Biochemist: The target is YttP, a putative HTH-type transcriptional regulator from Rosistilla, or possibly one domain of it. The binder is an 87-residue minibinder.

Target: MSTTTIPDEDTRHRLLNAAGRVFAARGFQNATVREICAAAEVNIASVAYYFRDKMGLYRAVVRQIRDDETRRFPIPDPISHADPTERLFAFVRALLHRMLNDAEANGWQVRLLMREVQQPTEAMEDIVKDHFSPILDQLCQNLAELGGESINPRAMTHLALSVIGQCFHYRISEHAIHELLSARDLTSSEIDIDELAVHITSVTLAATCNAAFVKQQAKLRDLIP

Starting design: SDDDDDEDEEEVYEFGQSMLQVLKDYDNDDGEPDLDDIREFLEELRENYDEMSKADDDDDDDKYDKNFKKALKKFINFLDDYLEENQ

How do they fit together?

Structural biologist: All the structures and binding outcomes here are computed; none is measured. The binder's first helix lays F15, S18, M19 and V22 around target A48. Y26 and D27, in the following loop, meet target R34. The second helix covers target I44, and the fourth reaches target A45 and Y49.

Biochemist: What happens with L to A at position 45 and F to L at position 68 of the binder?

Structural biologist: Predicted binding is unchanged. In helix 2, the alanine gives up leucine's contact with target I44 and only grazes N43. In helix 4, L68 touches target Y49 and Y50, where phenylalanine touched A45 and Y49. The binder shifts, perhaps accommodating the smaller side chains. The starting design remains the baseline.

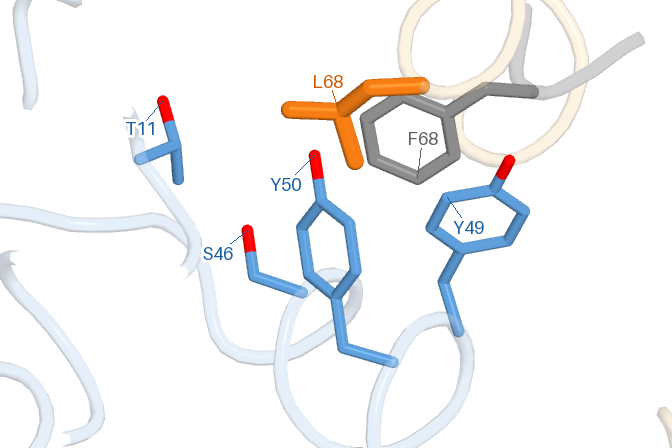
F to L at position 68 near target Y49 and Y50, with the old binder overlaid on the new pose, the old side chain gray, the new one orange and target residues blue. Dashes in these pictures mark polar contacts in a single prediction; only those that persist from model to model count as bonds in the text.

Biochemist: And S to E at position 18, with L to F at position 72?

Structural biologist: That variant is predicted to bind more weakly. E18 forms a salt bridge with target R52 but loses serine's hydrogen bond to that backbone and its contact with A48. F72, in helix 4, adds target P7. The binder moves, and its F15 and M19 lose their packing. Either larger side chain could be responsible, and neither is kept.

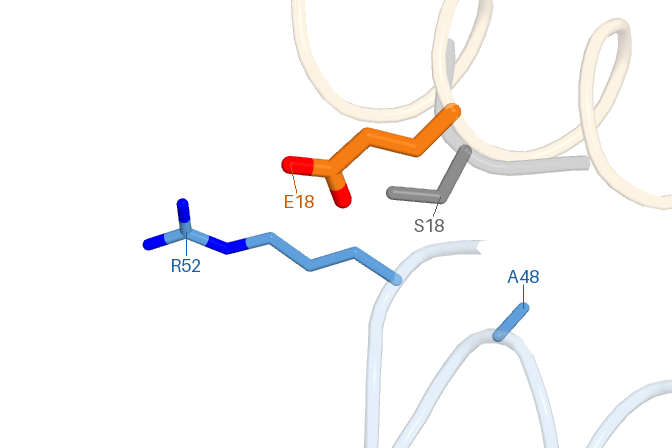
S to E at position 18, beside target A48 and R52.

Biochemist: What about D to N at position 27?

Structural biologist: It makes no difference to predicted binding, so the baseline stands. The salt bridge to target R34 becomes a hydrogen bond, suggesting that a neutral polar partner can serve here.

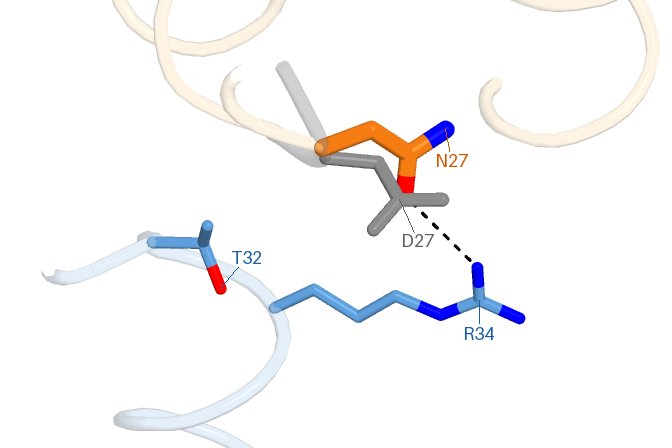
D to N at position 27, with target T32 and R34.

Biochemist: E to D at position 40?

Structural biologist: Predicted binding stays level, and the baseline keeps glutamate. The shorter acid loses the salt bridge from helix 2 to target R34. That bridge seems dispensable, perhaps because binder D27 also engages the arginine.

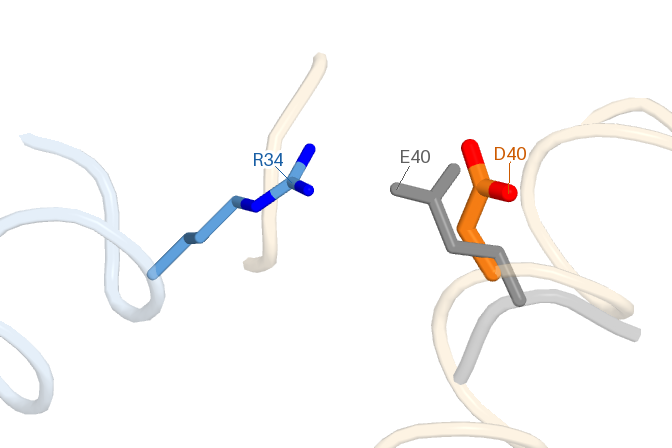
E to D at position 40, with target R34.

Biochemist: How does V to Y at position 22 fare?

Structural biologist: It is predicted to impair binding severely, and is dropped. Tyrosine retains valine's contacts with target V33, V47 and A48 and adds a hydrogen bond to the I44 backbone. However, binder S18 loses target A48, binder L72 loses target A45, and binder D65 nears the like-charged target D8. The ring may be too bulky for this hydrophobic patch.

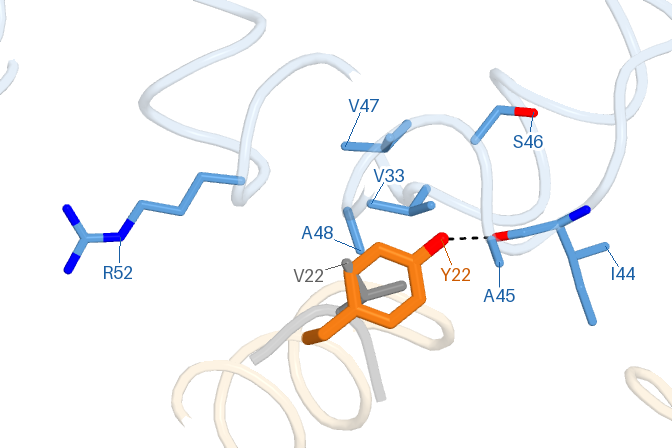
V to Y at position 22, among target residues including V33, I44, V47 and A48.

Biochemist: What about F to V at position 15, together with D to L at position 25?

Structural biologist: Predicted binding is greatly reduced, and the pair is discarded. F15 lies against target A48 and Y49, while D25 touches target K54 and makes a backbone hydrogen bond with V33. The variant has no reliable placement, so its contacts cannot be read. Losing the ring or the acid beside a lysine could each matter.

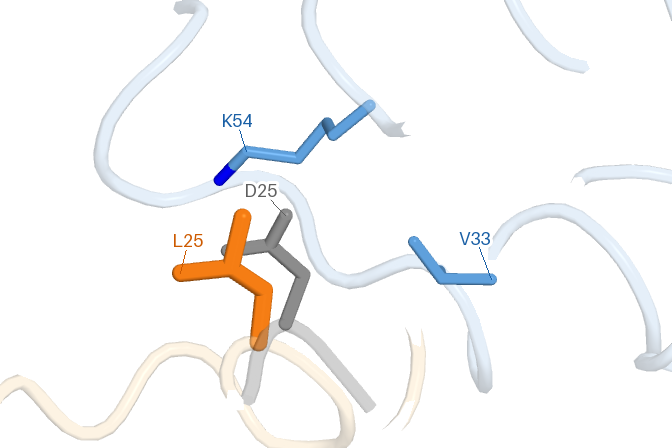
D to L at position 25, with target V33 and K54.

Biochemist: And Q to K at position 21, with E to D at position 44?

Structural biologist: This variant is predicted to bind more tightly and becomes the baseline. Glutamine simply rests against target D53, whereas K21 adds a salt bridge. Binder D44 keeps glutamate's contact with target I44 and gains a salt bridge to R34. Both complement the target's charges, but their contributions cannot be separated.

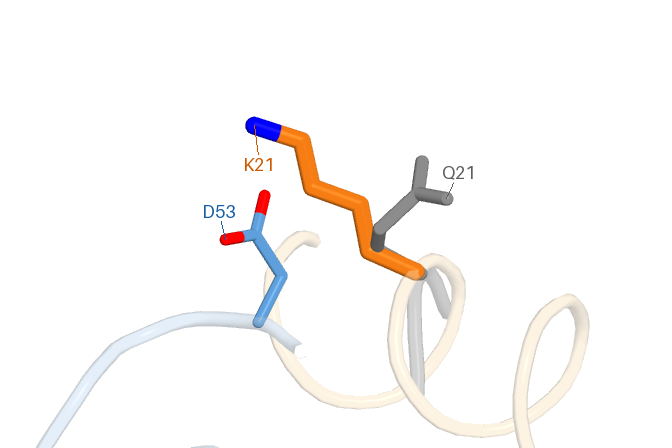
Q to K at position 21, beside target D53.

Biochemist: From there, what does D to S at position 27 do?

Structural biologist: It is predicted to impair binding, so aspartate stays. Serine loses the salt bridge and only brushes target T32 and R34. Since asparagine is tolerated in the earlier baseline, the problem may be serine's short reach more than its lack of charge.

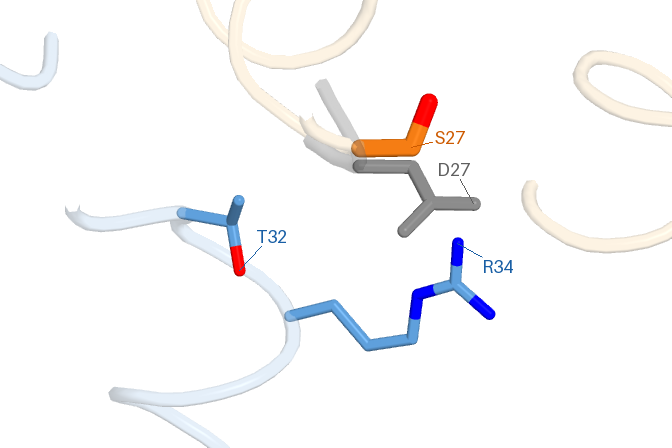
D to S at position 27, with target T32 and R34.

Biochemist: V to I at position 22?

Structural biologist: Predicted binding is about the same, and valine stays. Isoleucine keeps target V33, V47 and A48 and also touches D53, while binder D25 gains a salt bridge to target K54. The patch apparently has room for an extra methyl group, though not for tyrosine's ring.

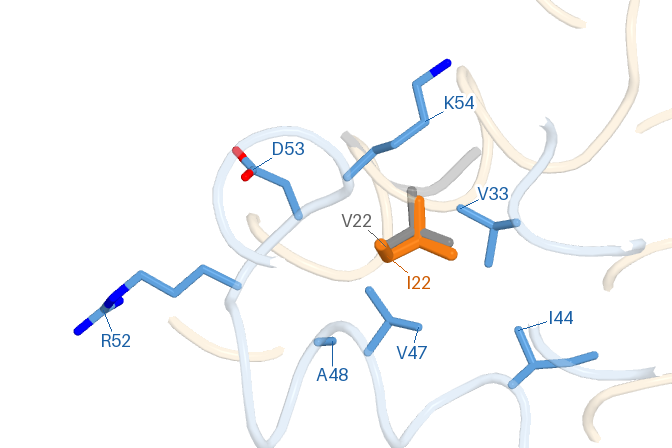
V to I at position 22, among target residues including V33, V47, A48 and D53.

Biochemist: What about Y to M at position 26?

Structural biologist: The variant is predicted to bind more weakly and is set aside. Methionine still touches target V33, R34 and I44 and keeps the backbone hydrogen bond with R34, but the other hydrogen bonds to R34 and V33 disappear. A flexible chain may brace this loop less well than a flat ring.

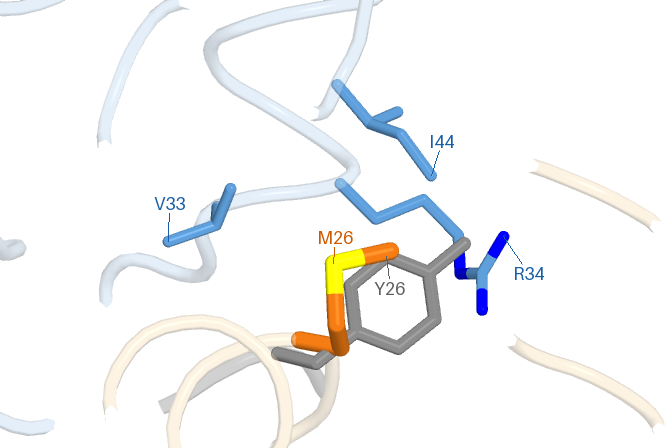
Y to M at position 26, against target V33, R34 and I44.

Biochemist: And Y to D at position 26?

Structural biologist: Predicted binding is sharply reduced, so tyrosine remains. No trustworthy arrangement of the complex emerges. An acid might seem suited to target R34, but aspartate probably cannot replace the ring's packing against V33 and I44.

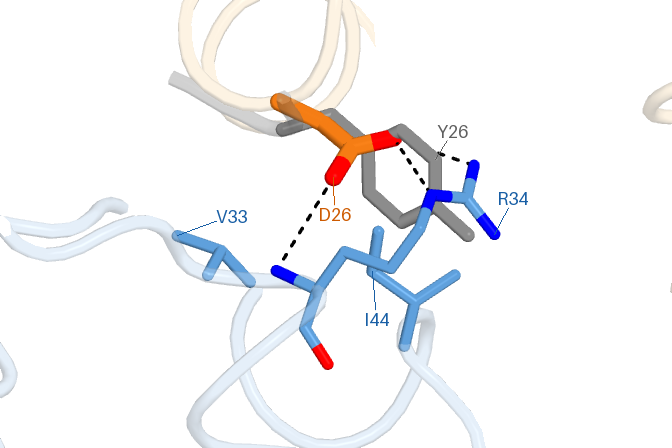
Y to D at position 26, with target V33, R34 and I44.

Biochemist: Y to R at position 64?

Structural biologist: That mutation is predicted to improve binding and joins the baseline. By this stage the tyrosine, in helix 4, has no stable target contact. Arginine lies against target Y49 and hydrogen-bonds to its backbone, plausibly helped by its length. The binder also shifts: its N28 meets target N30 and T32, while its M19 leaves target A45 and A48. The gain may partly reflect that repositioning.

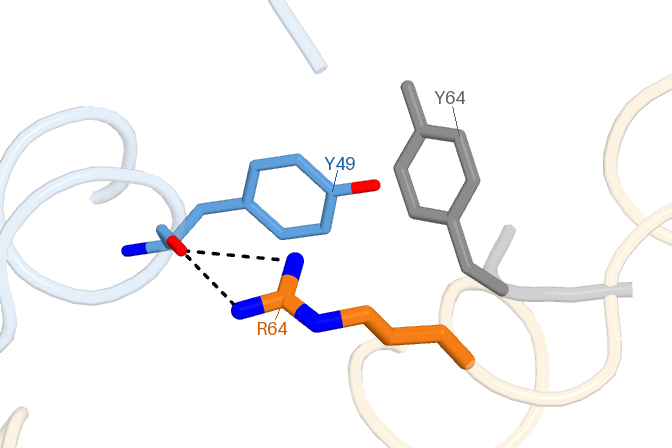
Y to R at position 64 beside target Y49, with the old binder overlaid on the new pose.

Biochemist: What happens with K to E at position 21 and R to Y at position 64?

Structural biologist: Predicted binding is reduced, and the baseline keeps K21 and R64. Glutamate replaces the salt bridge to target D53 with like charges close together. Tyrosine touches target Y49 but lacks arginine's hydrogen bond. Reversing the previous gain could itself explain the drop, so the cost of the repulsion is uncertain.

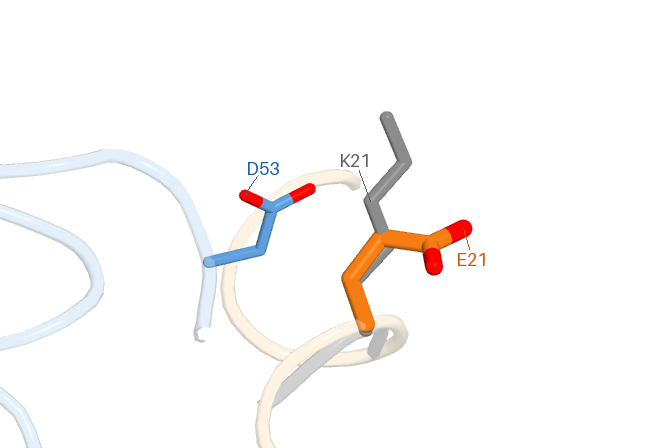
K to E at position 21, beside target D53.

Biochemist: D to G at position 59?

Structural biologist: Predicted binding is unaffected, and the baseline holds. Neither residue makes lasting contact with the target from this spot in helix 3.

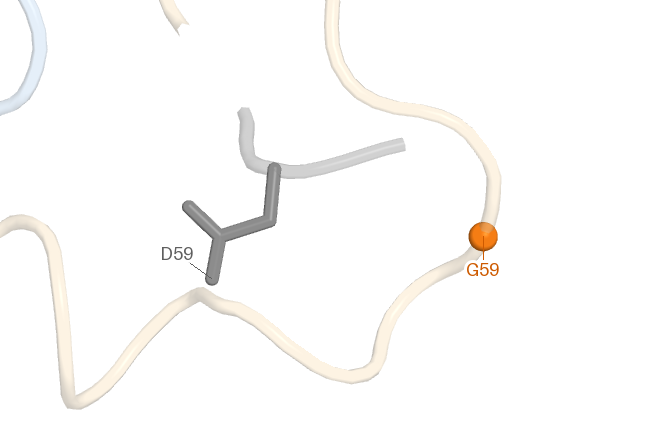
D to G at position 59, with the old binder overlaid on the new pose and no target residue near enough to draw.

Biochemist: And Y to F at position 26, with L to F at position 45?

Structural biologist: The pair leaves predicted binding unchanged and is not adopted. F26 preserves tyrosine's packing on target R34 and I44 and the backbone hydrogen bond with R34. Binder F45 adds target I44 to leucine's contact with A45. The ring at 26 seems to matter more than its hydroxyl, although the accompanying mutation could mask a loss.

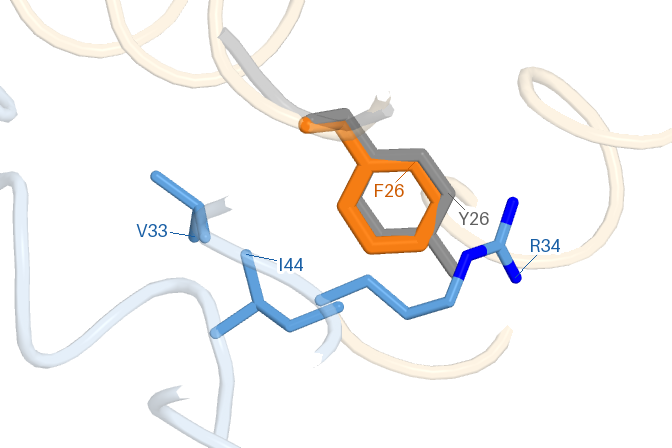
Y to F at position 26, against target V33, R34 and I44.

Biochemist: Which design comes out best overall?

Structural biologist: The one carrying K21, D44 and R64. It is predicted to bind more tightly than the starting design, with a confidently modelled interface.

Final design: SDDDDDEDEEEVYEFGQSMLKVLKDYDNDDGEPDLDDIREFLEDLRENYDEMSKADDDDDDDKRDKNFKKALKKFINFLDDYLEENQ

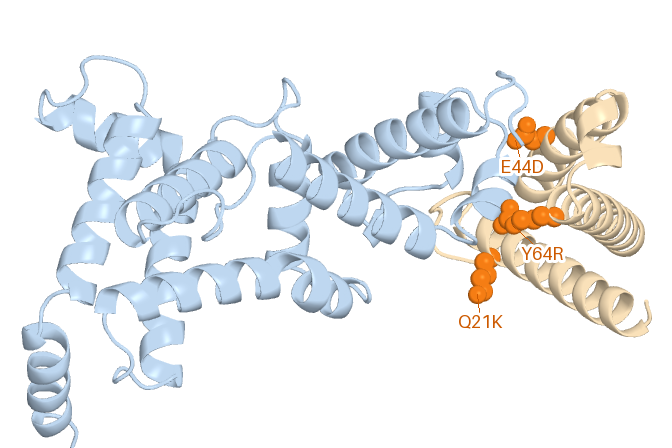
The final complex, with the target pale blue, the binder pale orange and side chains that differ from the start as orange spheres.

Biochemist: So what does this target want from a binder?

Structural biologist: The predictions favor a compact hydrophobic residue, valine or isoleucine, at binder position 22 against target V33, V47 and A48, and an aromatic ring at 26 against target R34 and I44. Position 27 suits aspartate or asparagine, both able to engage target R34. Arginine at 64 is favored beside target Y49. Lysine at 21, facing target D53, and aspartate at 44, by target N43 and I44, are supported as a pair. Binder positions 40, 45 and 59 look more forgiving.

The predictions argue against tyrosine at 22, methionine or especially aspartate at 26, and serine at 27. They also caution against replacing binder F15 and D25 together, enlarging 18 and 72 together and, less certainly, placing an acid opposite target D53.